Researcher: The target is S-adenosylmethionine decarboxylase from the Patescibacteria group: MKSPRYHVIVDLTHAKPDVIRDQSRLEQFLKDIVTRVEMKIISGPTAVQGVPENPGLSAFAVLDYSHAAVHTFTEHDEVMIDIFSCKPFDREKARQAVLETFATPESDVRSQEIWWQSQTV

The starting nanobody is: QVQLQESGGGSVQPGGSLTLSCAASGYTGDIPRLGWFRQAPGKENEGVAAIYIEDDVATYADSVKGRFTISRDNAKDTVYLRMNSLKPEDTAIYYCASRVLDPTTGTSRTYWGQGTQVTVSS

In silico complex, binder last:
């Protein structure tokens, strides 16, 4: 069961307030980003409201090669996107989808990539 | 060092158009976000439009969406703000700004131009 792991996290500040508070917009975003990275949703997307102590929305989809998630933090207008895959995917297209959906002129974007391969013999 | 030079400001009647330009130079490290901010008298700076150079993505404040267009000239490191259907509330000093991320620390610094005045009055 040796497979590579590809994990991309994108954080964005000063995100569009109306988008990060709209469940339908988050579900549509997951459909869009999954298509851009050439994957398919096999379950979801499902959006849920977070707890009162950490207000925001979360949406999640199971993909043919793992998952995609988006979390919004409405006290500070922030969003985090998480894509995990056993298949390589185009991180630049993923980042572009995030910026097109959530960014304002004041947004900062940061992305982190983790690639991991099993070492078993 | 990053240097920013704005031009194109002026006076226009409501419904008119102006194009601002910003020549940028001196970048080191990551390709920056270039954008426009404005400050009206007695108000805080607000973001108007920005372009993420490497991603080729533009974003706008809701108050100007559909009326303003940000673009760039790759050959000249110049960013433009085309402003159509101008309103009195667009009156402000417009600043070109560049945000440069320090890849070592993950912190960012904003560089500002000197500003150019846009006045929209009847």
């Amino acid at each position: 069961m040796k497979s590579p792991r590809y994990h991309v996290i994108v954080d964005l500040t000063h995100a569009k307030p109306d988008v990060i508070r709209d469940q339908s917009r988050l579900e549509q975003f997951l459909k869009d980003i999954v298509t851009r990275v050439e994957m398919k949703i096999i379950s979801g997307p499902t959006a849920v409201q977070g707890v009162p102590e950490n207000p925001g929305l979360s949406a999640f989809a199971v993909l043919d090669y793992s998952h995609a998630a988006v979390h919004t933090f409405t006290e500070h207008d922030e969003v985090m996107i998480d894509i995990f895959s056993c298949k390589p995917f185009d991180r630049e297209k993923a980042r572009q989808a995030v910026l097109e959906t959530f960014a304002t002129p004041e947004s900062d974007v940061r992305s982190q990539e983790i690639w991991w391969q099993s070492q078993t013999v | 060092q990053v240097q920013l030079q704005e031009s194109g400001g002026g006076s226009v009647q409501p419904g008119g158009s102006l194009t601002l330009s910003c020549a940028a130079s001196g970048y080191t490290g990551d390709i920056p976000r270039l954008g426009w901010f404005r400050q009206a008298p007695g108000k805080e700076n607000e973001g108007v439009a920005a372009i993420y150079i490497e991603d080729d993505v533009a974003t706008y404040a809701d108050s100007v969406k559909g009326r303003f267009t940000i673009s760039r000239d790759n050959a000249k490191d110049t960013v433009y703000l085309r402003m159509n259907s101008l309103k009195p509330e667009d009156t402000a000093i417009y600043y070109c700004a560049s945000r440069v991320l320090d890849p070592t620390t993950g912190t960012s610094r904003t560089y500002w131009g000197q500003g150019t005045q846009v006045t929209v009055s009847s």

Modeller: All structures and binding outcomes here are computed predictions, not laboratory measurements.

Researcher: Numbering each chain sequentially, what does p.Tyr52Val/p.Val57Lys do in the binder's CDR2 loop?

Modeller: It comes out far behind the starting design in the prediction. Binder Tyr52 lies against target Leu99, Ala103 and Val109 and hydrogen-bonds to the Ser107 backbone, while binder Val57 rests on Gln96, Leu99 and Glu100 of the target helix. The variant cannot be placed reliably. Shrinking one side chain and charging the other probably leaves this largely nonpolar patch poorly covered.

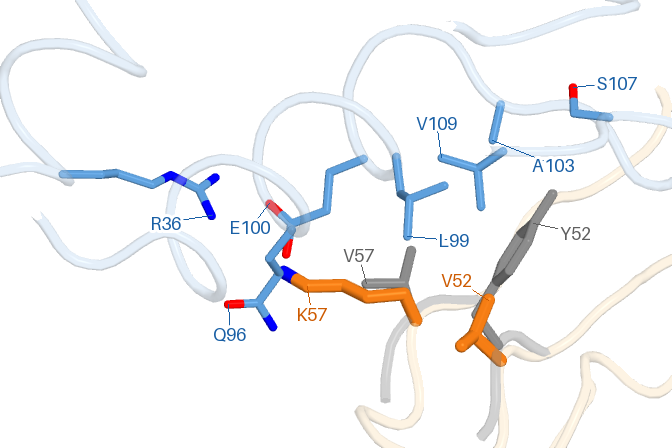
The p.Tyr52Val/p.Val57Lys variant is laid onto the earlier pose, with old side chains gray, new ones orange and target residues, including Leu99, Ala103 and Val109, blue. The close-ups each come from a single predicted structure, whose polar contacts are dashed; a bond that most other predictions lack is treated as absent in the text.

Researcher: What about p.Val57Tyr/p.Thr59Leu, also in CDR2?

Modeller: The predicted effect is strongly negative. Binder Thr59 touches target Ala103, Thr104 and Pro105 and hydrogen-bonds to the Ala103 backbone. A leucine side chain cannot make that bond, and tyrosine may be too bulky for valine's place against the helix. No dependable structure emerges, and either mutation could be responsible.

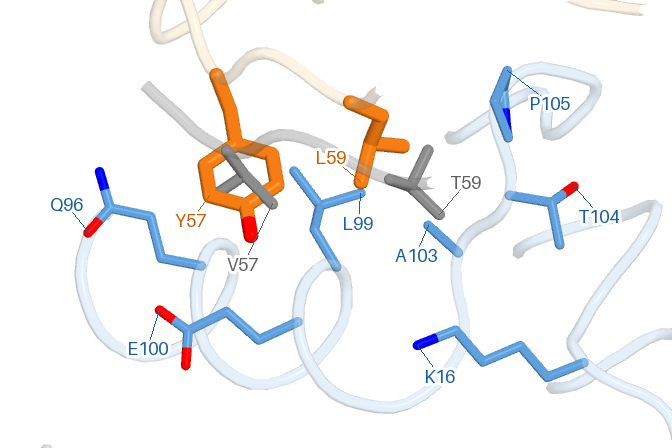
The mutations p.Val57Tyr/p.Thr59Leu appear with target Gln96, Leu99, Glu100, Ala103 and Pro105.

Researcher: And p.Ala50Asp alone?

Modeller: That design is much less likely to bind than the starting one, by the model. Ala50, in CDR2, sets its methyl group against target Pro105. The new contacts are uncertain, but a larger, charged group would plausibly lose its surrounding water there with nothing to compensate.

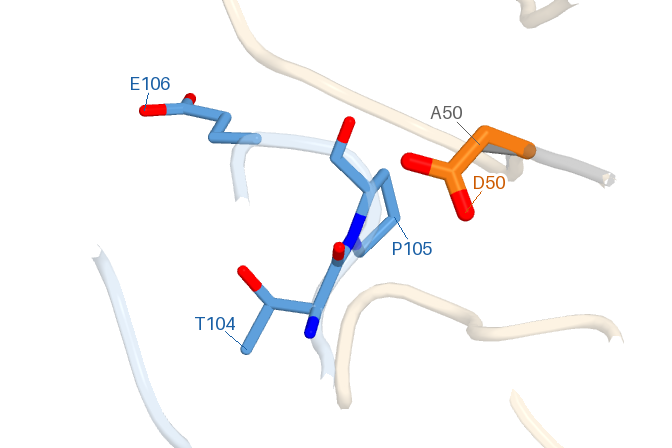
The p.Ala50Asp variant is overlaid on the earlier pose beside target Thr104, Pro105 and Glu106.

Researcher: How does p.Tyr52Arg/p.Arg99His fare?

Modeller: It falls far behind the start in the prediction, with no trustworthy placement. Binder Arg99, in CDR3, forms a salt bridge with target Asp108, which the shorter, mostly neutral histidine is unlikely to keep. Arginine at 52 also brings a charge to the patch that the ring covers. Both may hurt.

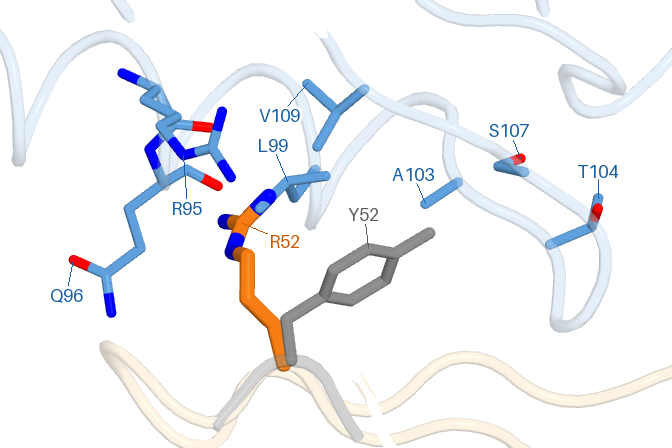
The p.Tyr52Arg mutation is shown on the earlier pose near target Leu99, Ala103 and Val109.

Researcher: What happens with p.Asp56Glu?

Modeller: The predicted effect is neutral, so the starting sequence remains the working design. Asp56, in CDR2, only grazes target Gln96, and glutamate finds no lasting contact, so there seems little to lose here.

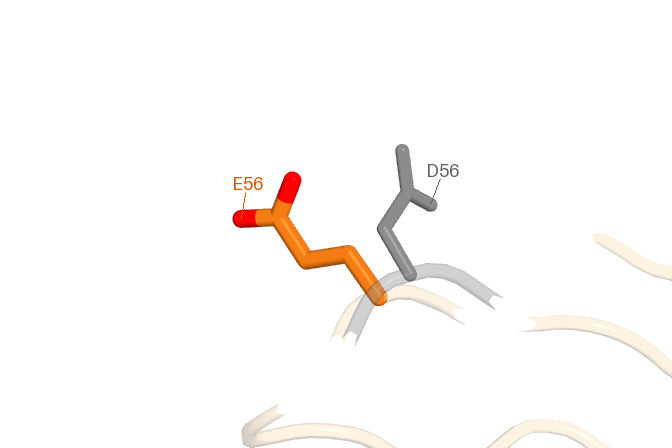
The p.Asp56Glu mutation is shown with no target residue near enough to draw.

Researcher: And p.Tyr52Phe/p.Thr59Asp?

Modeller: By the model, this design is far less likely to bind, and its position on the target is unresolved. Phenylalanine keeps the ring at 52 but drops the hydroxyl. Aspartate puts a charge where threonine fits against the uncharged target stretch from Ala103 to Pro105, which could be costly, though this design alone cannot separate the mutations.

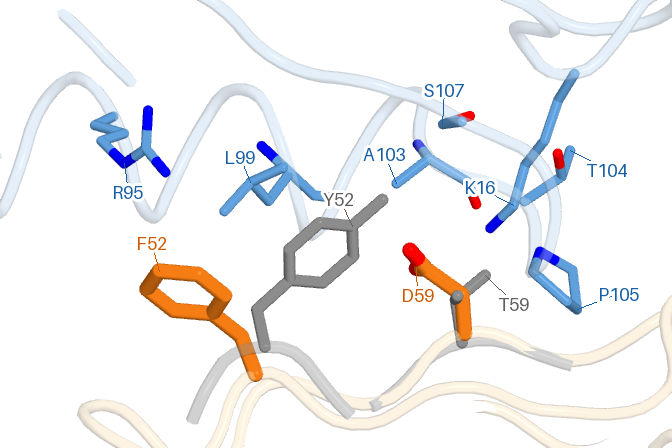
The p.Tyr52Phe/p.Thr59Asp variant is superimposed on the earlier pose with target Leu99, Ala103, Pro105 and Ser107.

Researcher: What does p.Ser108Phe do in CDR3?

Modeller: It comes out ahead in the prediction and becomes the working design. Binder Ser108 has no stable contact, whereas phenylalanine lies against target Asp108 and Arg110. Binder Tyr52 also gains packing against target Ser107. The ring probably helps by reaching surface that serine cannot, and arginine's flat, charged end is generally a good partner for aromatics.

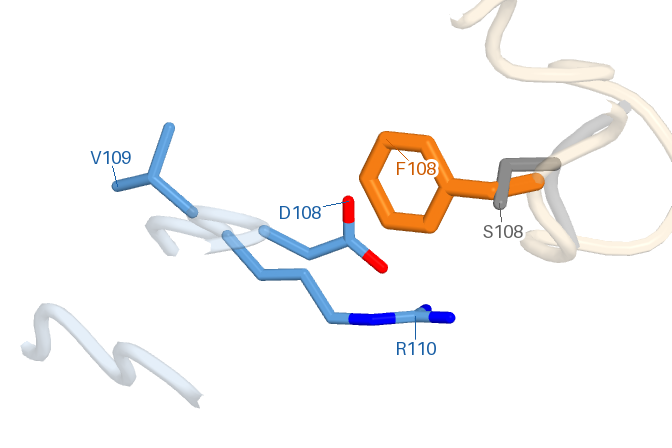
The p.Ser108Phe mutation appears beside target Asp108, Val109 and Arg110.

Researcher: On that background, what about p.Arg99Asn/p.Gly106Trp?

Modeller: The predicted effect is sharply negative, and the pair is dropped. Neutral asparagine cannot replace the salt bridge from binder Arg99 to target Asp108. Gly106, also in CDR3, hydrogen-bonds through its backbone to target Arg110, and tryptophan might distort that part of the loop. Without a reliable structure, both explanations stay open.

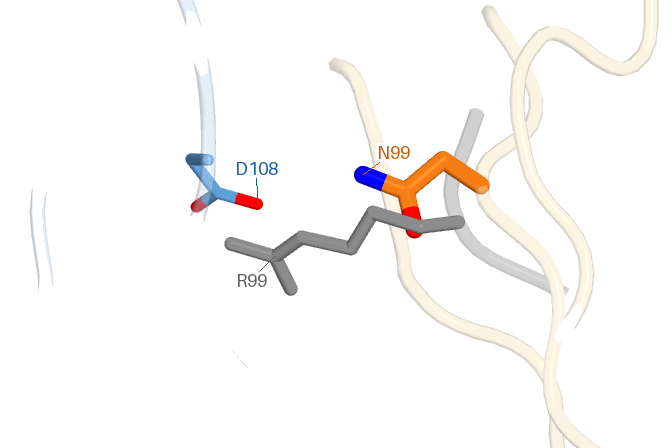
The p.Arg99Asn mutation is laid onto the earlier pose beside target Asp108.

Researcher: How does p.Asp55Glu compare?

Modeller: This design is more likely to bind, by the model, and the mutation is kept. Asp55, in CDR2, touches target Arg95 and Leu99, with a salt bridge to Arg95 and a backbone hydrogen bond to Gln96. Glutamate retains all that and also nestles against Gln96, while binder Glu54 gains a salt bridge to Arg95. The extra methylene seems to fit the same charge more comfortably along the helix.

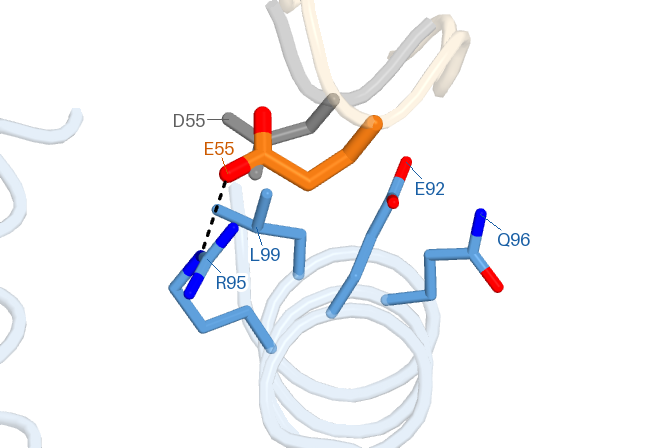
The p.Asp55Glu mutation is shown with target Glu92, Arg95, Gln96 and Leu99.

Researcher: And reversing the neighbouring charge with p.Glu54Arg?

Modeller: It comes out about level in the prediction and is not adopted. Binder Glu54 pairs with target Arg95 but sits near the like-charged Glu92. Arginine removes that repulsion, yet loses the bridge and puts a positive charge near Arg95. The changes may roughly cancel.

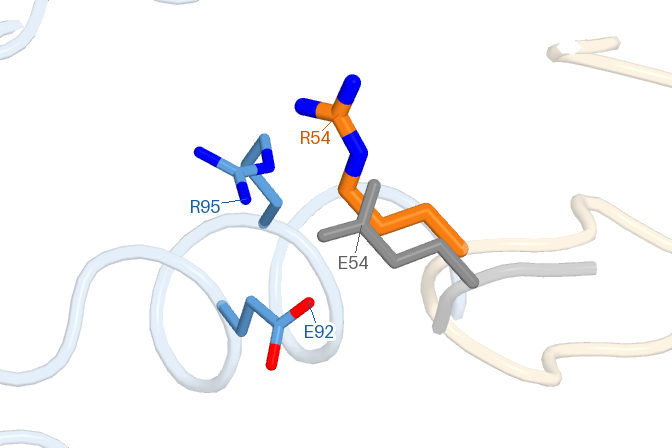
The p.Glu54Arg mutation appears with target Glu92 and Arg95.

Researcher: What about the combination p.Tyr52Phe/p.Glu54Arg?

Modeller: The predicted effect is positive, and both join the working design. Phe52 gives up the hydrogen bond to target Ser107 but packs against it, along with Leu99, Ala103 and Val109. Arg54 now forms a salt bridge with target Glu92, though it stays near Arg95. Binder Arg33, in CDR1, gains packing against target Pro105, while binder Glu55 comes near the like-charged Glu92.

Since p.Glu54Arg alone is neutral, phenylalanine appears to contribute, by itself or together with arginine. That also makes Asp59 the likelier problem in p.Tyr52Phe/p.Thr59Asp, although the background differs.

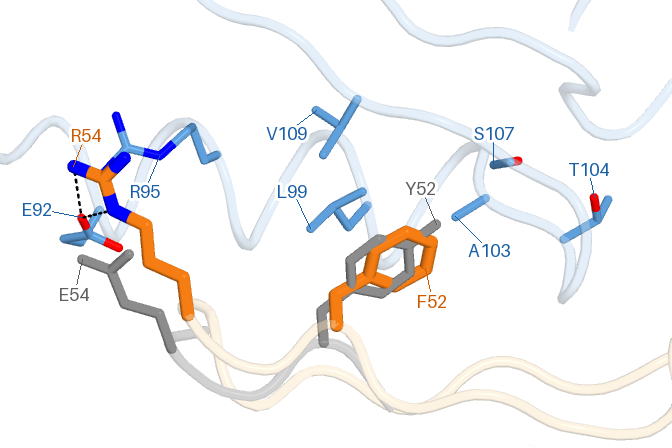
The mutations p.Tyr52Phe/p.Glu54Arg are shown with target Glu92, Arg95, Leu99, Ala103, Ser107 and Val109.

Researcher: At the same positions, what does p.Phe52Arg/p.Arg54Ile do?

Modeller: It lands far behind the working design in the prediction, with no credible bound arrangement. Isoleucine cannot form a salt bridge with target Glu92, and arginine again replaces the ring at 52. Both Arg52 designs fare badly, suggesting that charge suits this patch poorly, but each carries a second mutation.

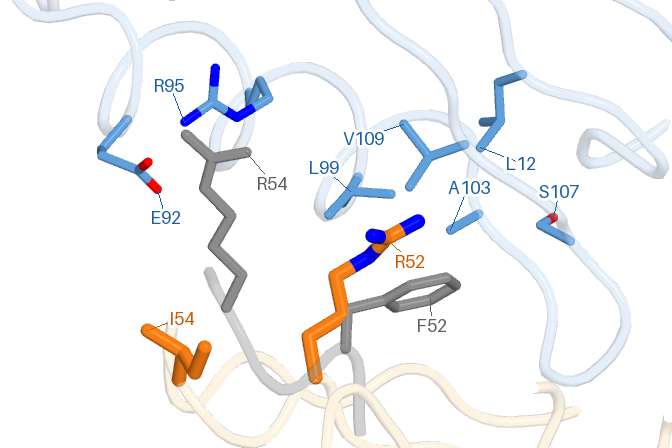
The p.Phe52Arg/p.Arg54Ile variant is overlaid on the earlier pose near target Glu92, Arg95, Leu99 and Val109.

Researcher: And p.Thr107Tyr, in CDR3?

Modeller: It is about as likely to bind, by the model, and is not carried forward. Binder Thr107 only brushes target Arg110, and tyrosine makes no persistent contact. The bridge from binder Arg54 to target Glu92 disappears without evident cost, so it may not be essential.

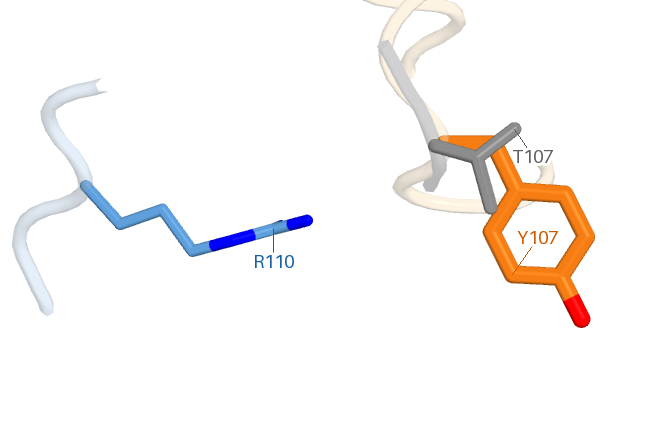
The p.Thr107Tyr mutation is shown with target Arg110.

Researcher: What happens with p.Phe52Leu?

Modeller: The predicted effect is strongly negative, so Phe52 stays. Leucine touches target Leu99 but no longer reaches Ala103, Ser107 or Val109. Binder Arg33 also loses its packing against target Pro105, and binder Thr59 its hydrogen bond to Ala103. This single mutation suggests that being hydrophobic is not enough, and that a broad ring is needed to span the patch and seat its neighbours.

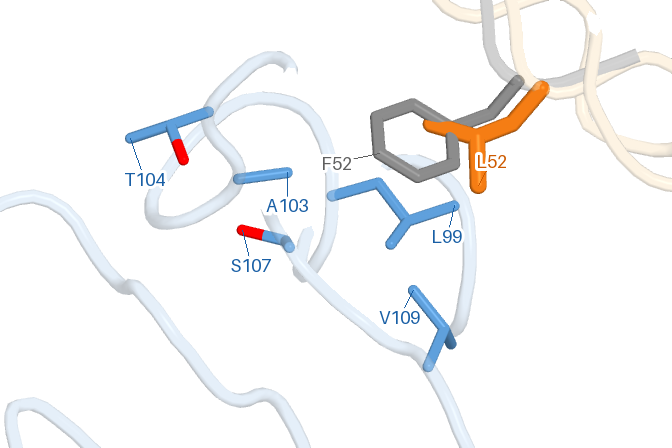
The p.Phe52Leu mutation appears among target Leu99, Ala103, Ser107 and Val109.

Researcher: How does p.Leu34Met/p.Leu101Phe fare?

Modeller: The prediction is essentially unchanged, and neither is kept. Binder position 34, in CDR1, has no regular target contact with either side chain. In CDR3, Phe101 rests against target Arg110, which leucine hardly reaches, but binder Gly106 loses its hydrogen bond to that residue. One contact may simply be traded for another.

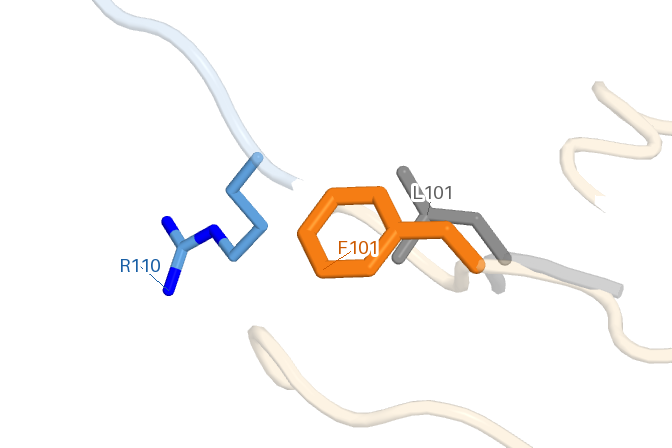
The p.Leu101Phe mutation is shown beside target Arg110.

Researcher: Which design is best overall?

Modeller: The one carrying p.Tyr52Phe/p.Glu54Arg/p.Asp55Glu/p.Ser108Phe comes out far ahead of the start in the prediction, with a confidently modelled interface. Its sequence is: QVQLQESGGGSVQPGGSLTLSCAASGYTGDIPRLGWFRQAPGKENEGVAAIFIREDVATYADSVKGRFTISRDNAKDTVYLRMNSLKPEDTAIYYCASRVLDPTTGTFRTYWGQGTQVTVSS

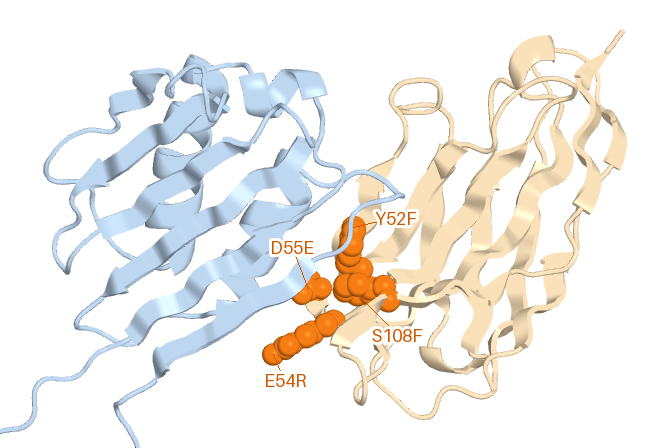
The final complex shows the target in pale blue and the binder in pale orange, with side chains that differ from the start as orange spheres.

Researcher: What does this target want from a binder?

Modeller: The predictions favor an aromatic ring at binder position 52, spanning target Leu99, Ala103 and Val109, with no need for a hydroxyl. They also favor glutamate at 55 against target Arg95 and Gln96, and phenylalanine at 108 against target Asp108 and Arg110. Arginine at 54, facing target Glu92, comes out ahead only alongside Phe52.

The model favors keeping binder Ala50 small and uncharged against target Pro105. Binder Val57, Thr59, Arg99 and Gly106 also look worth keeping, for compact packing, a hydrogen bond, a salt bridge and a backbone contact respectively, though each is changed only in paired mutations. Binder Arg33, Phe37 and Gly47 hold the target loop around Glu106 but are never varied.

The predictions argue against smaller aliphatic residues at 52 and aspartate at 50, and less directly against charge at 52, 57 or 59. The mutations at peripheral binder positions 34, 56, 101 and 107 make little predicted difference.